# Mutating a minibinder against RNA polymerase subunit sigma-70

The target is RNA polymerase subunit sigma-70 from Gammaproteobacteria.

Target sequence: MPGLAERDEKSFNRLVQTYYGSMLGLARTIVGEAIADEVVQEAWVSIYRALPKFEGRSSLKTWILRITANEAKTRLRKESRTISLEQFDNGGEGILANRFNNQGAWQAPPGAWHEESPETLLINTEMGDCIEHTLHHLPDLQQAVFALKDLDGNSFEAICNILDISSSNARVLLHRARVSLFGKIEHFQETGEC

Starting binder sequence: QEEEEEEKAKEAKEALNHLIQLYKELFEPSLPSFLSDDDDDDDDDDDADEIDELISSAIRVILLVTKGDEEYKAAYPDLLRMLRRRRQ

Every structure and binding outcome here comes from computation, and none has been measured.

1. Is D to L at position 52 good or bad for binding? The starting binder's D52 lies against target F156 and forms salt bridges with R171 and R178. The change is predicted to be very bad, and no reliable bound arrangement emerges. Leucine probably suits these arginines poorly because its side chain offers neither charge nor hydrogen bonds. The starting design remains the running best.

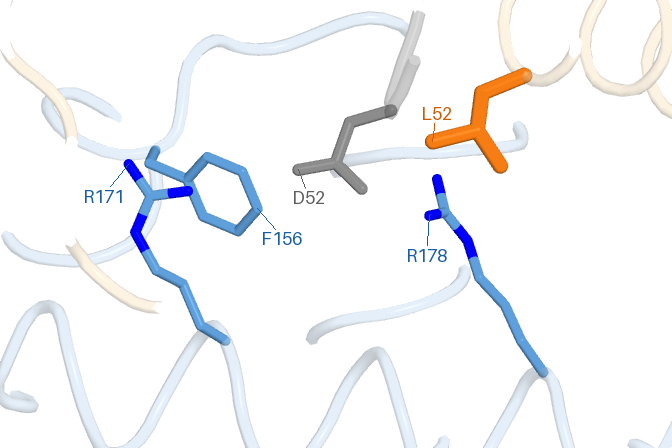
D to L at position 52, overlaid on the earlier pose near target F156, R171 and R178, with the old side chain gray, the new one orange and target residues blue. In every panel, a dashed line is a polar contact in that particular model; the discussion ignores those that don't recur across predictions.

2. Are K to E at position 13, Y to E at position 23 and L to M at position 63 an upgrade? Binder K13 grazes target I123, Y23 meets target F182 and hydrogen-bonds to the R178 backbone, and L63 touches target I131. No, they are a predicted downgrade and are dropped. The binder shifts, with E23 pairing with target R178 and M63 reaching target L151, while binder I20 loses target I185 and Q189. The new salt bridge may not repay the loss of an aromatic ring, though no mutation is isolated.

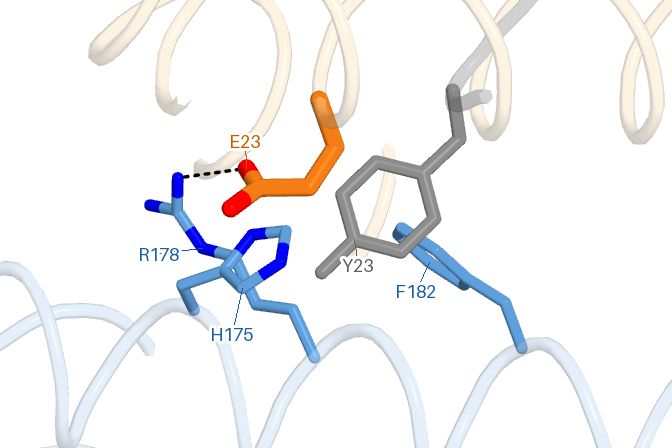
Y to E at position 23 near target H175, R178 and F182, with the old binder overlaid on the new pose.

3. True or false: would E to D at position 5, E to V at position 53 and I to M at position 55 boost affinity? Binder E5 brushes target T120, E53 forms a salt bridge with target K149, and I55 rests on target R178. False; predicted affinity goes down, and the candidate is set aside. M55 still meets target R178, but D5 and V53 have no lasting partners. The lost salt bridge is a plausible contributor.

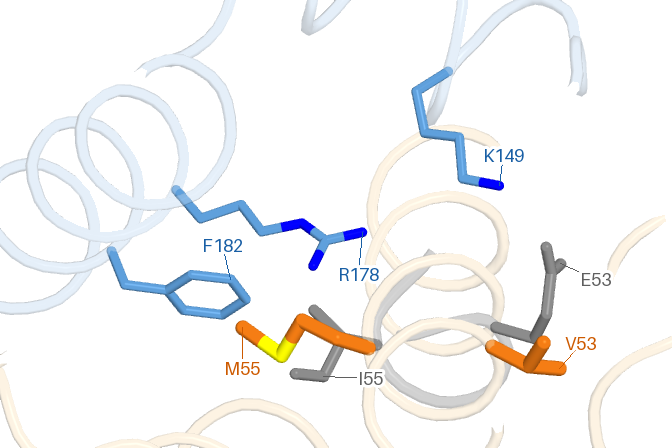
I to M at position 55 and E to V at position 53, with target K149, R178 and F182.

4. How does I to V at position 59 alter the way the binder recognises the target? I59, on the binder's second helix, nestles against target F146, D150, R178 and L181. Modelled recognition worsens, so isoleucine stays. Valine keeps target F146 and D150 but loses R178 and L181, suggesting that this spot needs the reach of isoleucine's extra carbon.

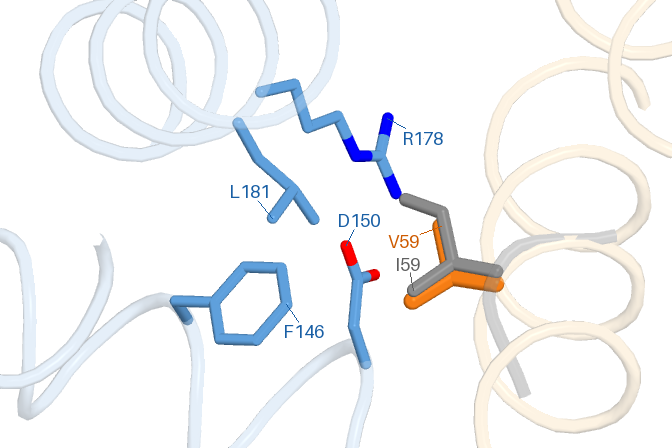
I to V at position 59, with target F146, D150, R178 and L181.

5. Good or bad for binding: K to N at position 8, K to Q at position 13 and L to I at position 63? Binder K8 has no regular partner, K13 grazes target I123, and L63 leans on target I131. Good, by prediction, and this candidate becomes the running best. Q13 brushes target N124, I63 lightly meets target I131 and L151, and N8 stays free. Binder K67 gains a salt bridge to target E132 as binder K24 loses one to target E186. These contacts do not clearly explain the gain or single out a mutation.

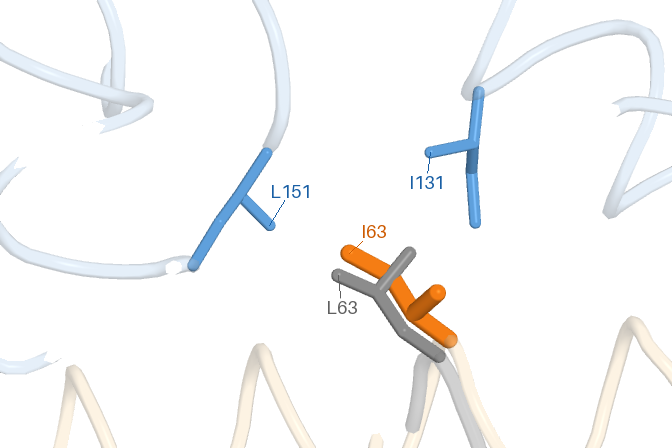
L to I at position 63, with target I131 and L151.

6. Are F to Y at position 27, L to W at position 31 and E to D at position 53 an upgrade? Binder F27 contacts target H175, R178, V179 and F182, L31 touches target H175, and E53 pairs with target K149. No, the prediction is a downgrade, and none is kept. W31 and D53 retain the old partners, while Y27 hydrogen-bonds to target H175 but leaves V179 and F182. The hydroxyl may draw the ring away from that nonpolar surface, though the other mutations could matter too.

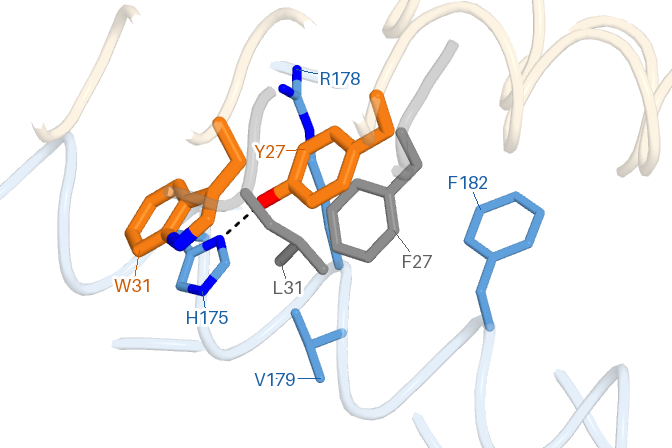
F to Y at position 27 and L to W at position 31, with target H175, R178, V179 and F182.

7. True or false: would I to P at position 59, R to A at position 60 and K to R at position 67 raise affinity? Binder I59 sits among target F146, D150, R178 and L181, R60 hydrogen-bonds to the backbone of target D150, and K67 pairs with target E132. False; computed affinity falls sharply, and the running best stands. The candidate finds no dependable placement. Proline is the likeliest culprit, since it can disrupt the helix carrying all three positions.

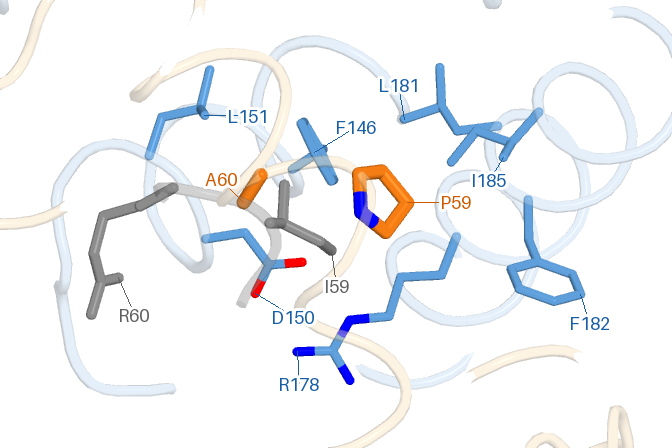
I to P at position 59 and R to A at position 60, with target residues including F146, D150, R178 and L181.

8. How does Y to N at position 23 alter recognition? Y23, on the binder's first helix, lies against target F182 and I185 and hydrogen-bonds to the R178 backbone. Recognition is predicted to worsen, so tyrosine is retained. Asparagine keeps only target F182, and is probably too small and polar to cover this hydrophobic patch.

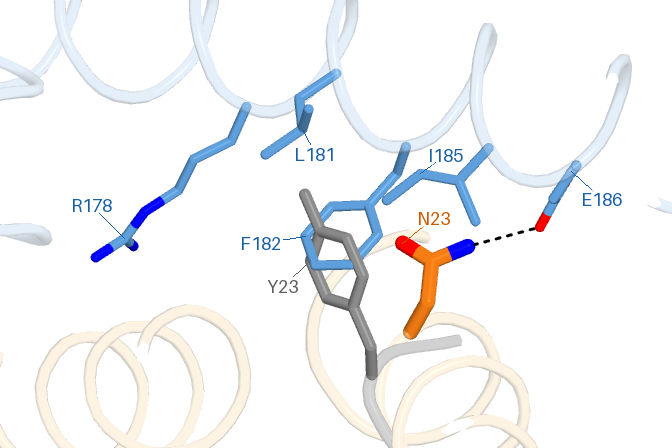
Y to N at position 23, with target R178, L181, F182, I185 and E186.

9. Good or bad for binding: S to Y at position 56? Binder S56 sits against target D150 and hydrogen-bonds to it. The modelled effect is very bad, and serine stays. Tyrosine touches target D150 and G153 without that bond, and the binder shifts, breaking the link from its E53 to target K149 and those from its Y23 and F27 to target R178. The ring seems too bulky for such a close approach.

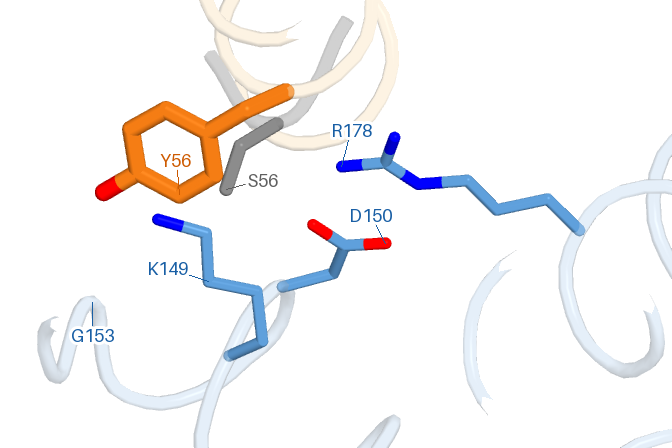
S to Y at position 56, with target K149, D150, G153 and R178.

10. Are Y to K at position 23, L to A at position 31 and F to A at position 34 an upgrade? Binder Y23 covers target F182 and I185, while L31 and F34 both meet target H175. No, they are a large predicted downgrade and are discarded. In a shifted pose, K23 keeps target F182 and pairs with E186, but neither alanine holds the target. Stripping so much hydrophobic surface from the first helix probably outweighs the new salt bridge.

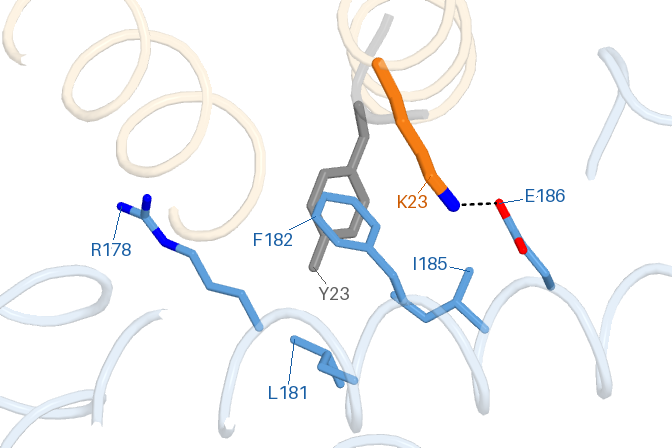
Y to K at position 23, with target R178, L181, F182, I185 and E186.

11. True or false: would F to W at position 34 boost affinity? Binder F34 rests on target H175. False; expected affinity stays about level, and the running best is unchanged. W34 makes no persistent contact with the target, which suggests that the phenylalanine's contact contributes little.

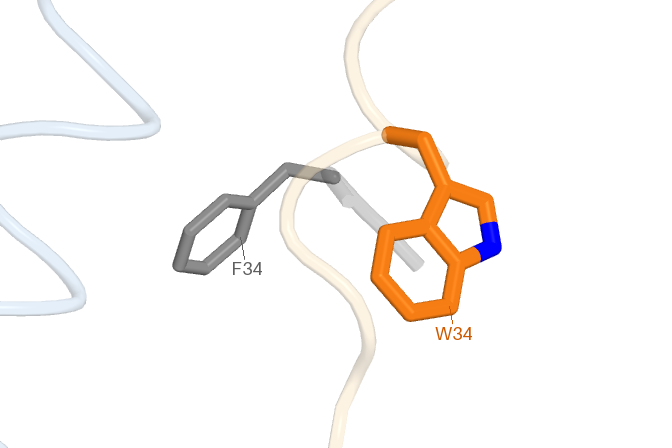
F to W at position 34, with the old binder overlaid on the new pose and no target residue near enough to draw.

12. How do D to S at position 52, K to R at position 67 and D to E at position 78 alter recognition? Binder D52 now pairs with target K149 and R178 and touches F156, K67 pairs with target E132, and D78 on the third helix has no regular partner. Predicted recognition is essentially unchanged, and the mutations are not adopted. S52 hydrogen-bonds to target R178, R67 preserves the salt bridge, and E78 stays free. Set beside the leucine result, this suggests that position 52 needs a small polar group more than a charge.

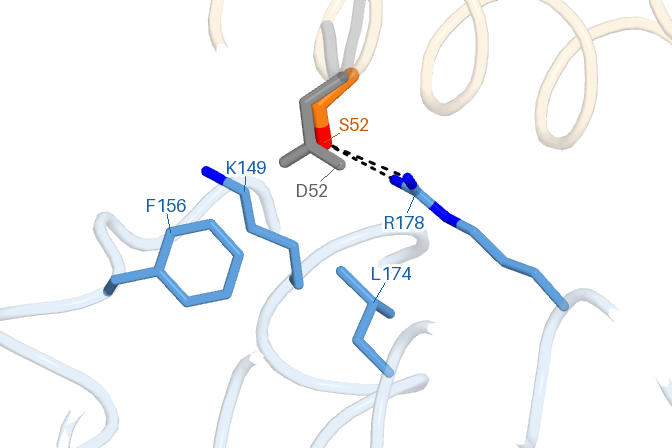
D to S at position 52, with target K149, F156, L174 and R178.

13. Good or bad for binding: Y to F at position 23, L to F at position 31 and F to L at position 34? Binder Y23 meets target F182, I185 and the R178 backbone, while L31 and F34 touch target H175. Neither good nor bad, by prediction, so the running best holds. F23 keeps target F182 without the backbone hydrogen bond, F31 adds target V179, and L34 still meets target H175. At position 23, the ring appears to matter more than the hydroxyl.

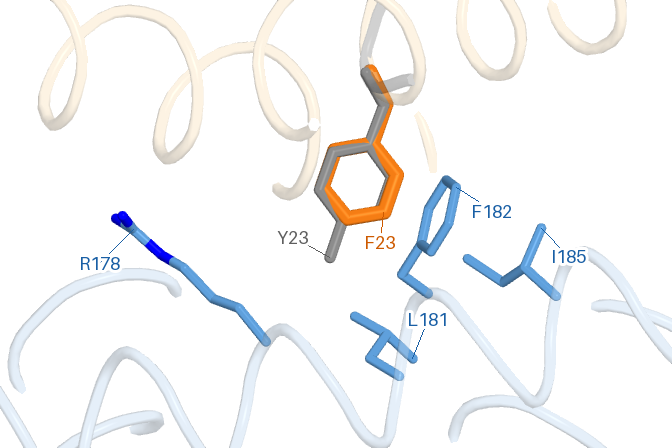
Y to F at position 23, with target R178, L181, F182 and I185.

14. Are I to V at position 20, R to N at position 60 and K to F at position 67 an upgrade? Binder I20 contacts target M127, I185 and Q189, R60 holds target D150, and K67 pairs with target E132. No, they are a steep computed downgrade and are left behind. No trustworthy pose emerges, so the cause is uncertain. Reduced packing at position 20 and the loss of charge at position 67 could both contribute.

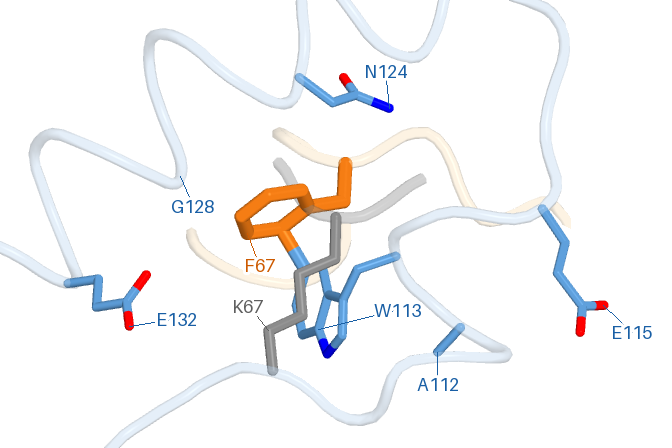
K to F at position 67, with target residues including N124, G128 and E132.

15. True or false: would F to L at position 27 raise affinity? Binder F27 lies across target H175, R178, V179 and F182. True, predicted affinity goes up, and this candidate becomes the running best. L27 touches just R178 and F182 on the target, so added contacts do not explain the gain. A smaller, more flexible hydrophobic side chain may simply fit more comfortably than a ring.

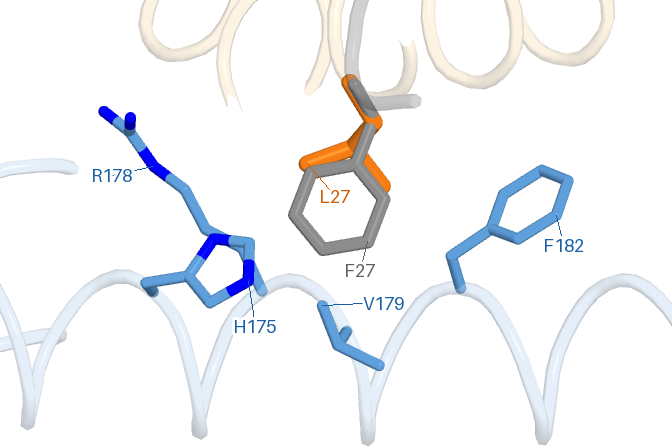
F to L at position 27, with target H175, R178, V179 and F182.

16. How do S to G at position 56, I to N at position 62 and V to P at position 65 alter recognition? Binder S56 hydrogen-bonds to target D150, I62 skims target I131, and V65 skims target N124. Modelled recognition worsens greatly, and the candidate is dropped. No convincing complex forms. Glycine and proline both tend to destabilise helices, and asparagine removes hydrophobic surface, so together they may undermine the second helix.

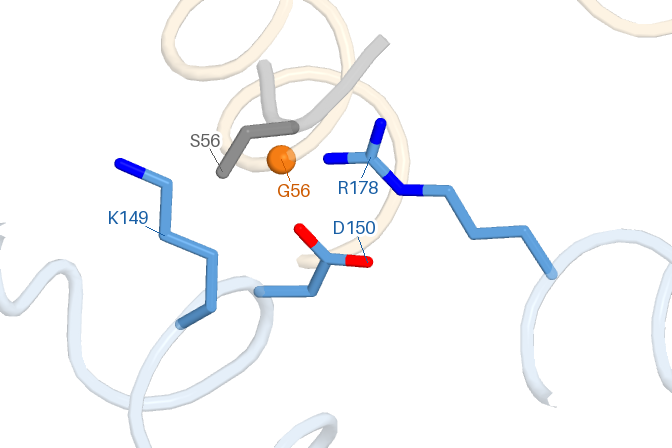
S to G at position 56, with target K149, D150 and R178.

17. Good or bad for binding: Q to R at position 13, D to T at position 49 and R to N at position 60? Binder Q13 grazes target I123, D49 grazes target R171, and R60 hydrogen-bonds to the backbone of target D150. Neither, as predicted binding hardly moves, and none is carried forward. R13 and T49 have no lasting partners, while N60 keeps the backbone bond. Asparagine seems tolerable here, making it a less likely cause of the drop in candidate 14.

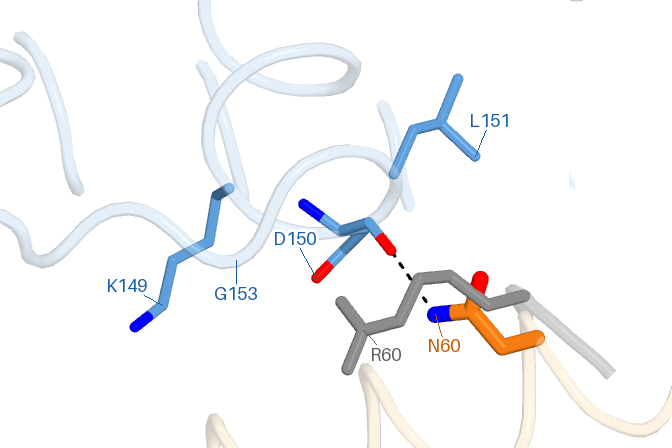
R to N at position 60, with target K149, D150, L151 and G153.

18. Is D to N at position 38 an upgrade? D38 lies in a binder loop with no consistent target contact. No, the prediction is more of a sidegrade, and aspartate stays. N38 is likewise unengaged, so the charge at this position probably matters little.

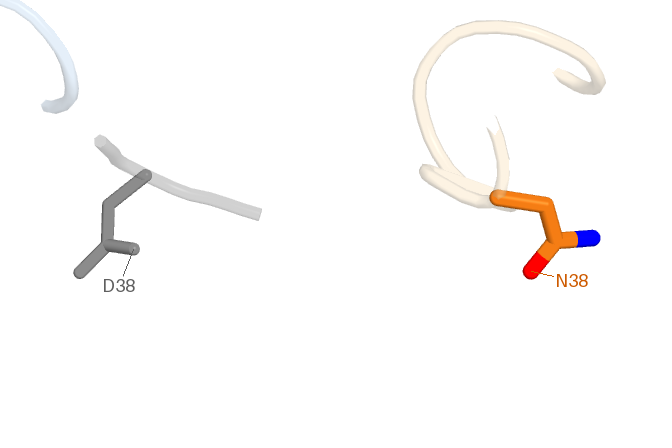
D to N at position 38, with the old binder overlaid on the new pose and no target residue near enough to draw.

The overall best is candidate 15, which carries K to N at position 8, K to Q at position 13, F to L at position 27 and L to I at position 63. It is predicted to bind far better than the starting design, and its interface is modelled with confidence.

Final binder sequence: QEEEEEENAKEAQEALNHLIQLYKELLEPSLPSFLSDDDDDDDDDDDADEIDELISSAIRVIILVTKGDEEYKAAYPDLLRMLRRRRQ

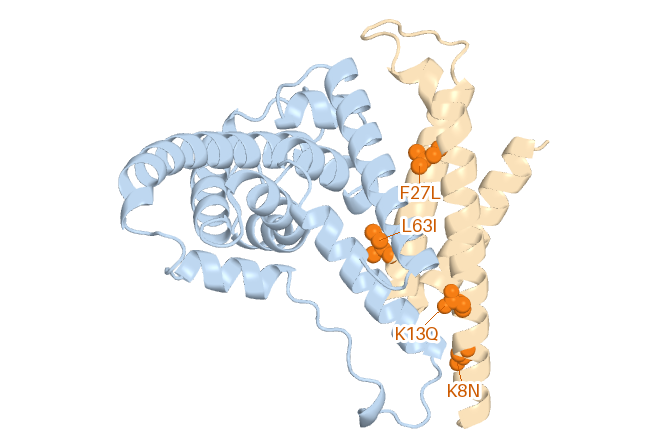
The whole final complex, with the target pale blue, the binder pale orange and side chains that differ from the start shown as orange spheres.

What does this target want from a binder? On the first helix, the predictions favor a hydrophobic face: I20 against target M127 and I185, an aromatic ring at position 23 against target F182, and leucine in preference to a ring at position 27, beside target R178 and F182.

On the second helix, they favor a small polar residue at position 52 facing target R178, serine at position 56 against target D150, and isoleucine over valine at position 59 near target F146. An acid at position 53 for target K149 and a base at position 67 for target E132 also appear useful, as does isoleucine at position 63, though these positions change only alongside others. Binder positions 34 and 38 allow some variation, and position 60 appears to accept asparagine.

The predictions argue against leucine at position 52, bulk at position 56, and charged or small polar replacements for the ring at position 23, even when they add a salt bridge. Proline in the second helix is also best avoided, since both candidates containing it are predicted to fare far worse.